The target, a bacterial mRNA interferase, had this sequence: MDARQIPRFGEVWQAELDPAVGHEQAGTRPVIIVSTDGFNQNSSRLVFVAPVTRRDRRNPLHVPISASQSGLRYSSLALCDAVRSISTDRLRFWIGTIDRSVMDEIGDRLRIVLRL

The starting design, a 91-residue minibinder, had this one: MSRFEEQYEWQRRIAEKVGSEEALAILERARRLRSLISPEEQSFIFKAVFWMMPGADMESDAEEDDEEAEARVAALLARLERLLERLEALA

Backbone model:
């Protein structure tokens, strides 16, 4: 693969989110790329991501993701209320691609959180 | 620093922190085979090495054991070993 790989919408990447501040979702964990391919290509090393967790807190803004829908090691949840921009320098390696149905659910939650 | 070297150093530090001699051994094999590893194989190798290190991923998300995840890791590691053996035969 070309070393110039730019993260694409709907991809899952392992990320290093430490150090973090306050209640930011932290630690070494997967993230889902939720910014568009156009933004990712033109943003000077920024992407928007939804972090992934294994903890189910029964929050309607958290979207369940099975391992088979994503390439993730564990069945997990996308934290749509913790969306943030990060430097692509925080991305470590590609994990997989999220099924379209799951990305649609994530989109729905983001529209709610961001009043779009 | 090359992307391979950045990943190698990052994962080596994690493997030392968690005490995984198996991960360290595989990282050294990958380093020796570096010139034979395609970018896609590189991504796969580092994913597999990372998954073999319990406690490295989502460390704060303590959960019960997951047999299906363990099976996925075992299958991934078997693929990793076959890949490394194939590359070593070419070296």
């Amino acid at each position: 693969m070309d070393a110039r790989q730019i993260p694409r919408f709907g991809e899952v990447w392992q990320a290093e989110l430490d150090p973090a501040v306050g209640h930011e979702q932290a630690g070494t964990r997967p993230v889902i790329i939720v910014s568009t391919d156009g933004f990712n290509q033109n943003s000077s090393r920024l992407v928007f991501v939804a972090p992934v967790t294994r903890r189910d807190r029964r929050n309607p803004l958290h979207v369940p993701i099975s391992a088979s829908q994503s390439g993730l090691r564990y069945s997990s949840l996308a934290l749509c209320d913790a969306v943030r921009s990060i430097s692509t320098d925080r991305l470590r390696f590609w994990i997989g691609t999220i099924d379209r149905s799951v990305m649609d659910e994530i989109g729905d939650r983001l529209r709610i959180v961001l009043r779009l | 620093m090359s992307r391979f070297e950045e990943q190698y150093e990052w994962q080596r530090r994690i493997a030392e922190k968690v005490g995984s001699e198996e991960a360290l051994a595989i990282l050294e094999r990958a380093r020796r085979l570096r010139s034979l590893i395609s970018p896609e194989e590189q991504s796969f190798i580092f994913k597999a090495v990372f998954w073999m290190m319990p406690g490295a991923d989502m460390e704060s998300d303590a959960e019960e054991d997951d047999e299906e995840a363990e099976a996925r890791v075992a299958a991934l590691l078997a693929r990793l070993e076959r890949l490394l053996e194939r590359l070593e035969a070419l070296a």

The site spanned the target's strands around Thr28 and Phe93 and its arginine-rich loops. Binder Trp10, Lys47 and Phe50 gathered around target Phe93, while Trp51 and the fourth helix lay against target Arg73. In an acidic binder loop, Met58 made a backbone hydrogen bond with target Thr28, and Asp61 formed a salt bridge with target Arg55. All structures and binding changes here were computed, not measured in the lab. Every mutation was made in the binder, on the running best, initially the starting design.

Given Asp57 to Asn, the first variant was expected to fall short of the running best in binding. Asp57 had grazed target Gln14, Thr28, Arg29 and Pro30, whereas Asn only brushed target Arg73. Binder Met58 also lost its backbone bond, suggesting that removing the charge shifted the loop.

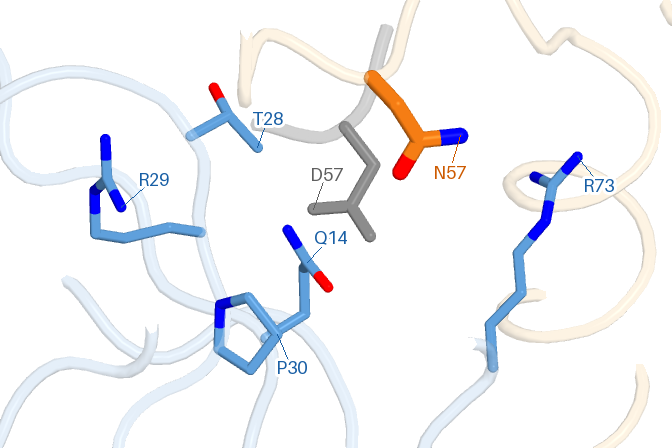
Asp57 to Asn near target Gln14, Thr28, Arg29 and Arg73, with the old side chain gray, the new one orange and target residues blue. In every panel, a dashed line is a polar contact in that particular model; only those that persist from model to model count as bonds in the text.

The sequence containing Pro39 to Glu, Trp51 to Tyr, Asp57 to Asn and Glu63 to Phe was predicted to bind far more loosely. Trp51 had rested on target Leu72 and Arg73, while Pro39 and Glu63 had no lasting contacts. The variant could not be placed reliably, leaving the cause unresolved.

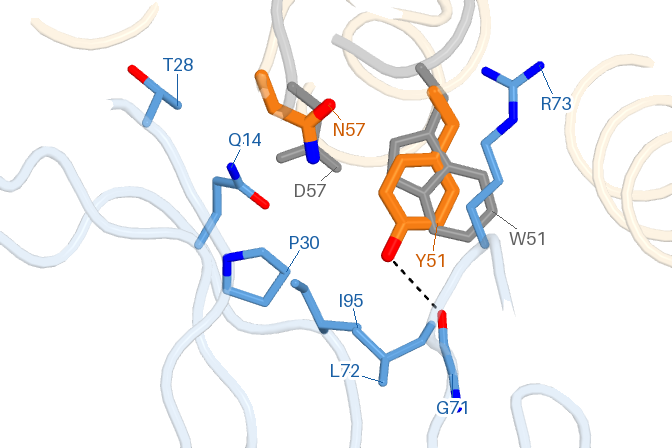
Trp51 to Tyr and Asp57 to Asn, with target Gln14, Thr28, Leu72 and Arg73.

With Trp51 to Phe alone, the modelled interaction was essentially unaffected. Phe kept the packing against target Leu72 and Arg73 and the backbone bond to Arg73, and also reached target Ile95. A smaller aromatic ring apparently sufficed here, but with no clear advantage, Trp stayed.

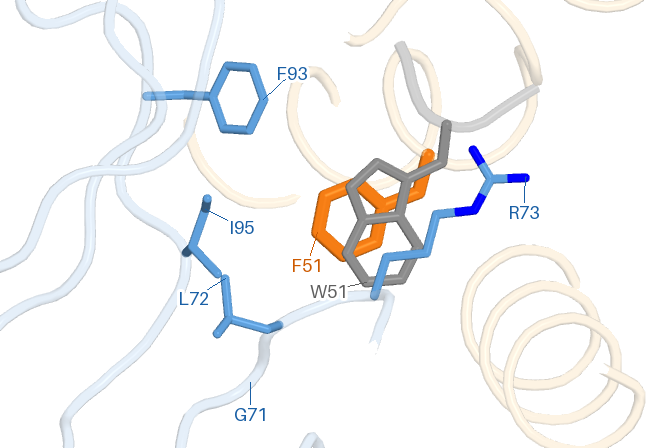
Trp51 to Phe beside target Leu72, Arg73 and Ile95.

Given Asp66 to Glu, the variant was expected to trail the running best. Either acid only skimmed target Arg54 and Tyr74, so local contacts explained little. Binder Met58 again lost its bond to target Thr28, hinting at a loop sensitive to small changes.

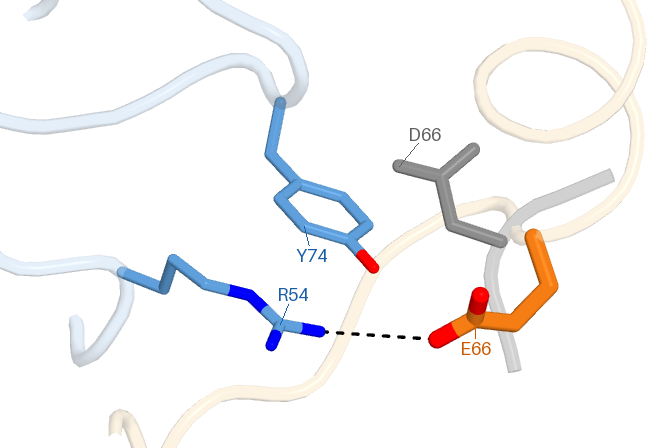
Asp66 to Glu near target Arg54 and Tyr74.

The sequence containing Gln11 to Tyr and Glu64 to Tyr was predicted to bind much more loosely. The original residues had only brushed target Phe93 and Arg54, respectively. No dependable binding position emerged, and those faint contacts did not explain why.

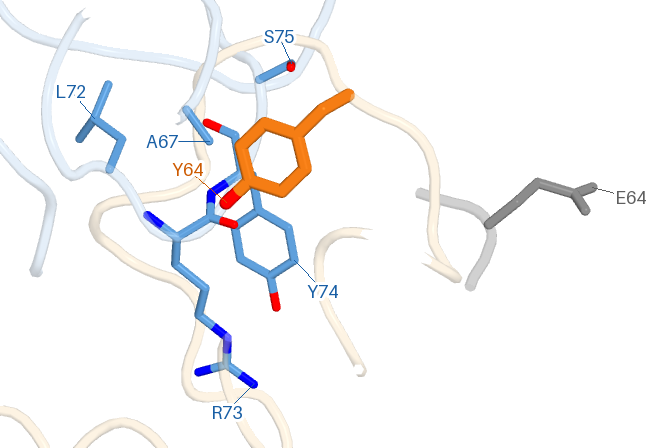
Glu64 to Tyr, overlaid on the earlier pose, near target Arg73 and Tyr74.

With Ser43 to Asn, in the third helix, the computed interaction was favoured. Ser had made no lasting contact, but Asn packed against target Phe93 and Trp94 and hydrogen-bonded to the Trp94 backbone. Its longer amide side chain probably reached a strand edge that Ser could not. Although binder Lys47 lost its bond to the target Ile95 backbone, this became the running best.

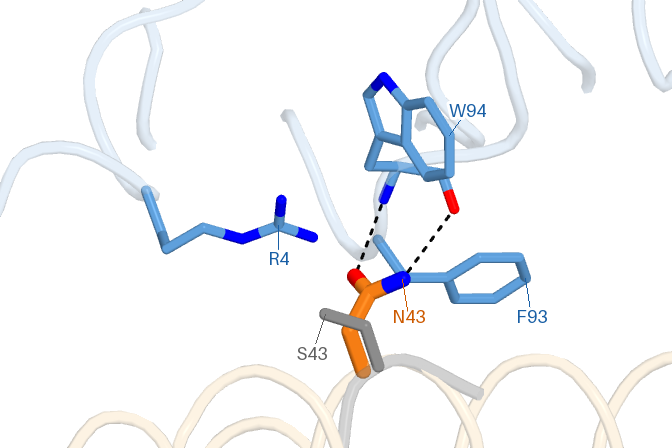
Ser43 to Asn beside target Phe93 and Trp94.

Given Arg3 to Lys, Phe46 to Tyr, Lys47 to Tyr and Asp61 to Glu, the variant was expected to fall far short of the running best. Both tyrosines packed against target Phe93, and Lys3 stayed peripheral, but Glu61 lost the salt bridge to target Arg55. That loss may have outweighed the added packing, though it was not tested alone.

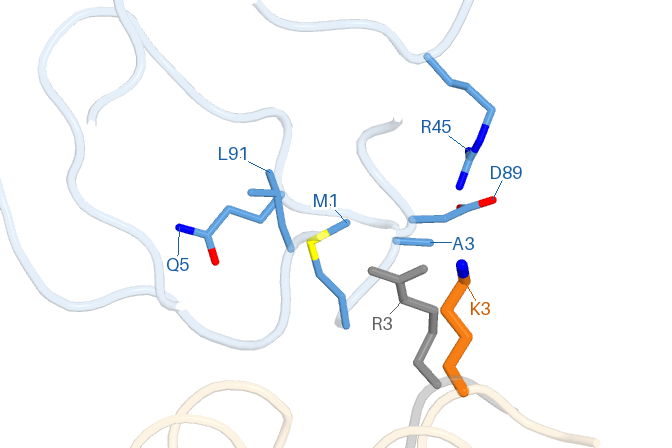
Arg3 to Lys near target Asp89 and Leu91.

The sequence containing Arg3 to Lys, Glu40 to Asp, Lys47 to Phe and Glu59 to Ala was predicted to bind far more loosely. Glu59 had formed a salt bridge with target Arg29 and a hydrogen bond with target Thr53, neither possible for the Ala side chain. Phe47 added packing on target Ile95, while binder Trp10 lost contact with target Glu16. Removing the acid at 59 was a plausible cause, though not an isolated one.

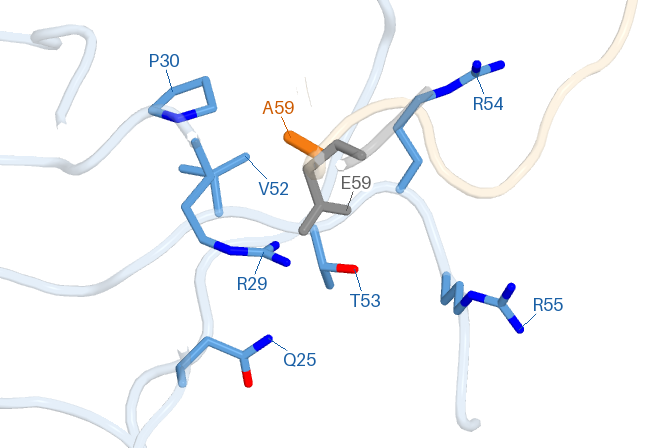
Glu59 to Ala among target Arg29, Thr53, Arg54 and Arg55.

With Met58 to Ala and Glu59 to Asp, the modelled interaction was favoured. Ala58 kept the backbone bond to target Thr28 and packed against target Gly27 and Arg29. Asp59 retained Glu's bonds to target Arg29 and Thr53, adding a salt bridge to Arg55 and a hydrogen bond to the Arg54 backbone. The shorter acid seemed to fit this basic patch better, although the mutations shared the credit. Both entered the running best.

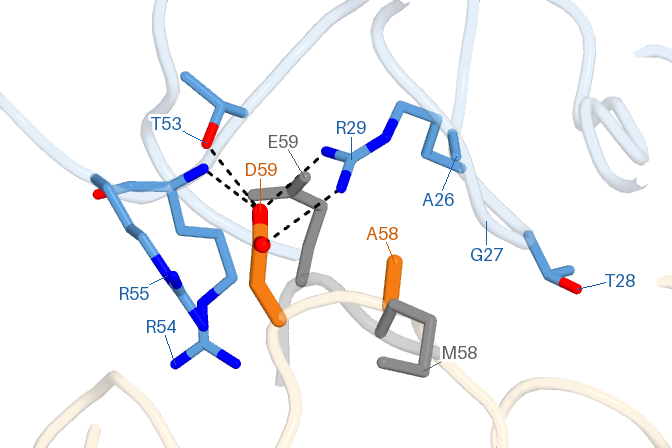
Met58 to Ala and Glu59 to Asp, with target Thr28, Arg29, Thr53 and Arg55.

Given Asn43 to Ser, Phe50 to Val, Asp57 to Asn and Asp59 to Glu, the variant was expected to lag far behind the running best. It had no reliable placement. The mutations reversed earlier gains, neutralised Asp57 and removed the ring lying against target Gln14, Thr28 and Phe93, any of which could have contributed.

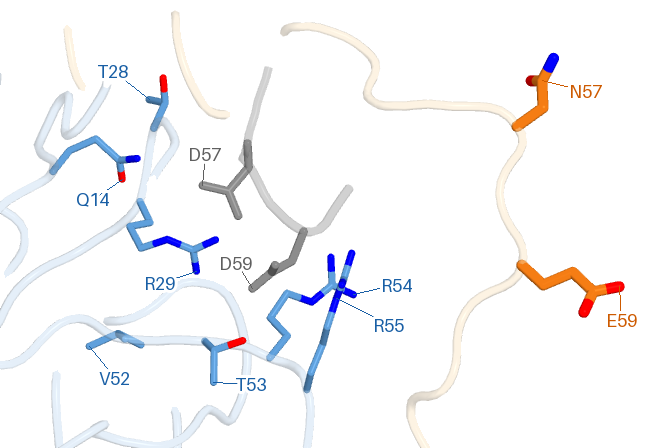
Asp57 to Asn and Asp59 to Glu, overlaid on the earlier pose, near target Gln14, Arg29 and Arg55.

The sequence containing Asn43 to Tyr was predicted to bind much more loosely. Tyr packed against target Trp13 and Trp94 but gave up the Phe93 contact and the hydrogen bond to the Trp94 backbone. Together with the Ser result, this suggested that the position needed a well-placed polar group more than bulk.

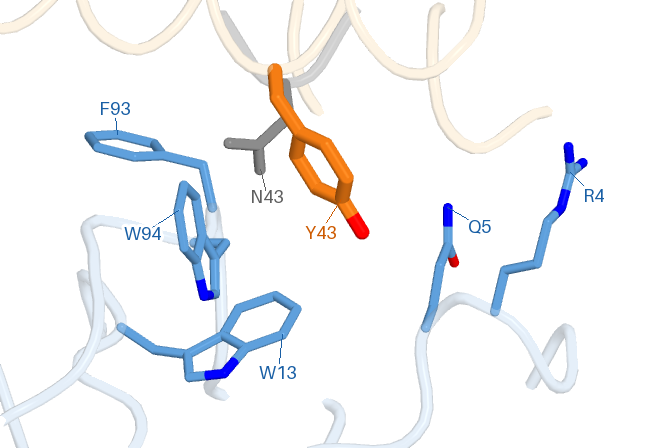
Asn43 to Tyr beside target Trp13, Phe93 and Trp94.

With Gln7 to Leu, Ala62 to Leu, Glu63 to Pro and Arg79 to Glu, the computed interaction was favoured. Leu7 still packed against target Arg92, without Gln's hydrogen bond. Leu62 covered target Arg54 as well as Arg55, the Pro63 backbone hydrogen-bonded to Arg54, and Glu79 made no steady contact. Leucine can cover an arginine's nonpolar stem, and proline may have stiffened the loop, but neither effect was isolated. All four mutations joined the running best.

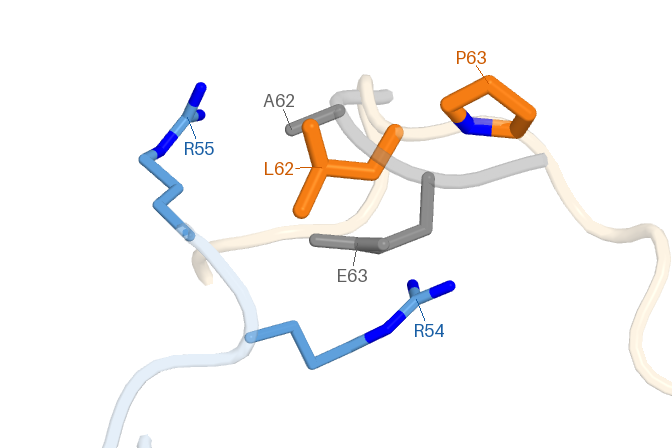
Ala62 to Leu and Glu63 to Pro beside target Arg54 and Arg55.

Given Trp51 to Phe and Glu64 to Asp, the variant was expected to fall far below the running best. Asp64 kept the hydrogen bond and packing that Glu64 now made with target Tyr74, and added a salt bridge to target Arg73. However, Phe51 traded target Leu72 for Ile95, and binder Ala69 and Arg72 lost their hold on target Arg73. The earlier tolerance of Phe51 cast suspicion on Asp64, but the background had since changed.

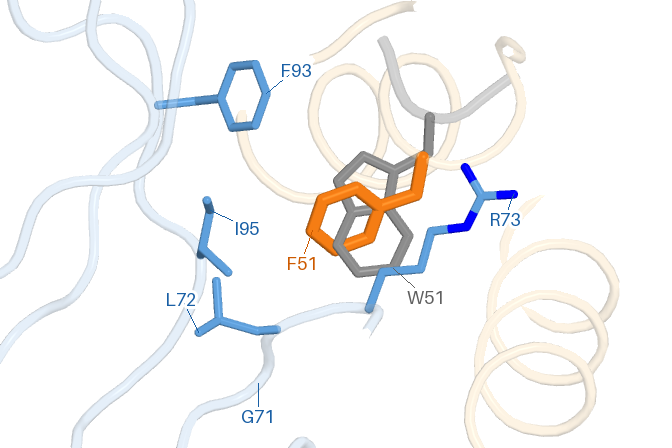
Trp51 to Phe among target Leu72, Arg73 and Ile95.

The sequence containing Phe50 to His and Glu64 to Gly was predicted to bind far more loosely. No trustworthy arrangement emerged. His put a more polar ring where Phe had met target Phe93, and Gly removed the side chain facing target Tyr74; either could have mattered.

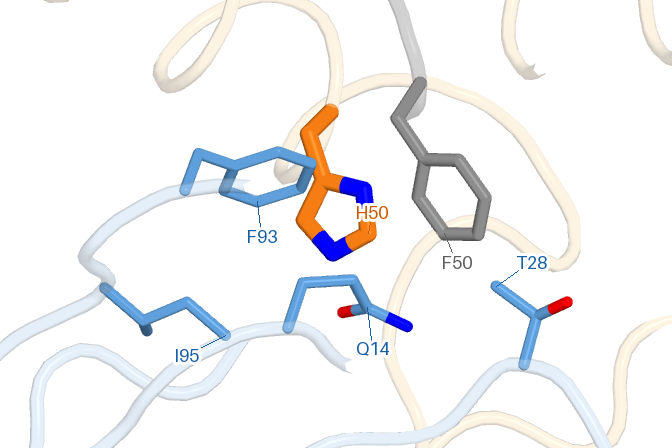
Phe50 to His, overlaid on the earlier pose, near target Gln14, Thr28 and Phe93.

With Trp51 to Phe, Ala58 to Asp, Glu64 to Asp and Glu70 to Asn, the modelled interaction was strongly disfavoured. The binder's position was uncertain. Asp58 put charge where Ala had nestled against target Gly27 and Arg29, and Glu70 had lacked stable contacts, but the Phe51 and Asp64 pair had already fared poorly without these additions.

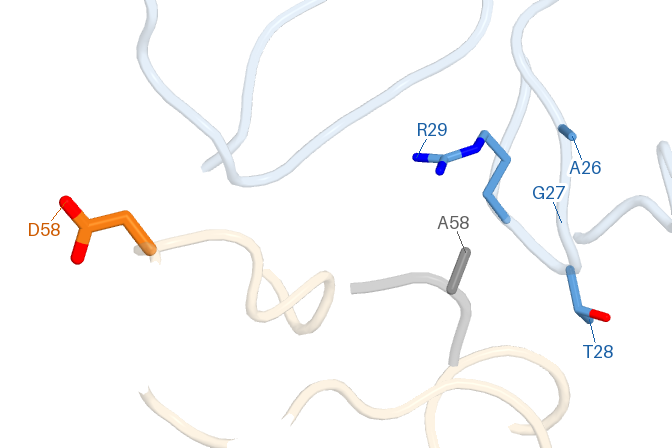
Ala58 to Asp, overlaid on the earlier pose, near target Gly27, Thr28 and Arg29.

Given Leu62 to Ala and Glu64 to Arg, the variant was expected to fall far short of the running best. It too lacked a credible placement. Reduced cover for target Arg54 and Arg55, or a positive charge introduced near these arginines, might have been responsible.

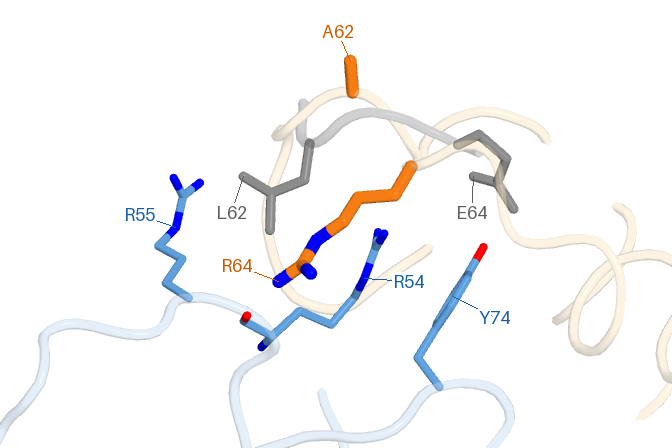
Leu62 to Ala and Glu64 to Arg, overlaid on the earlier pose, with target Arg54, Arg55 and Tyr74.

The best design overall carried Leu7, Asn43, Ala58, Asp59, Leu62, Pro63 and Glu79. It was predicted to bind far better than the starting design, through a confidently modelled interface.

Its sequence was: MSRFEELYEWQRRIAEKVGSEEALAILERARRLRSLISPEEQNFIFKAVFWMMPGADADSDLPEDDEEAEARVAALLAELERLLERLEALA

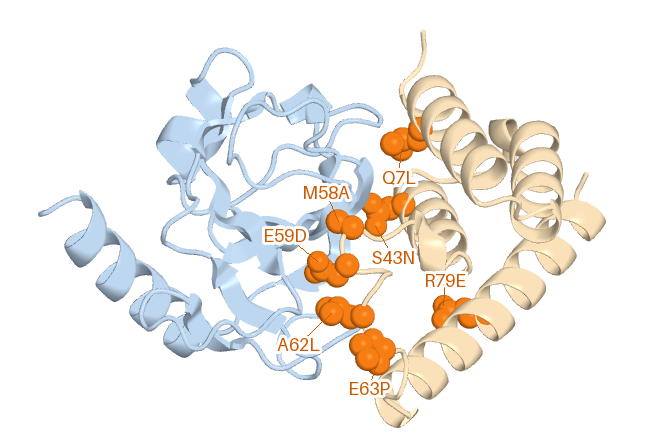
The final complex, with the target pale blue, the binder pale orange and side chains that differ from the start as orange spheres.

For this target, the predictions favoured binder aromatics at 10 and 50 around target Phe93, another at 51 against target Leu72 and Arg73, and Asn43 bonding to the target Trp94 backbone. They also favoured an acidic binder loop: Asp57 near target Arg73, Asp59 and Asp61 facing target Arg29 and Arg55, and Glu64 on target Tyr74. Within that loop, the preferred combination had a small residue at 58, backbone-bonded to target Thr28, and Leu62 and Pro63 against target Arg54.

The clearest changes to avoid, each predicted to weaken binding alone, were a bulky Tyr at 43, neutralising Asp57 and lengthening Asp66. Replacing Phe50, Asp61 or Glu64, or removing the acid at 59, also accompanied large predicted losses, though only alongside other mutations.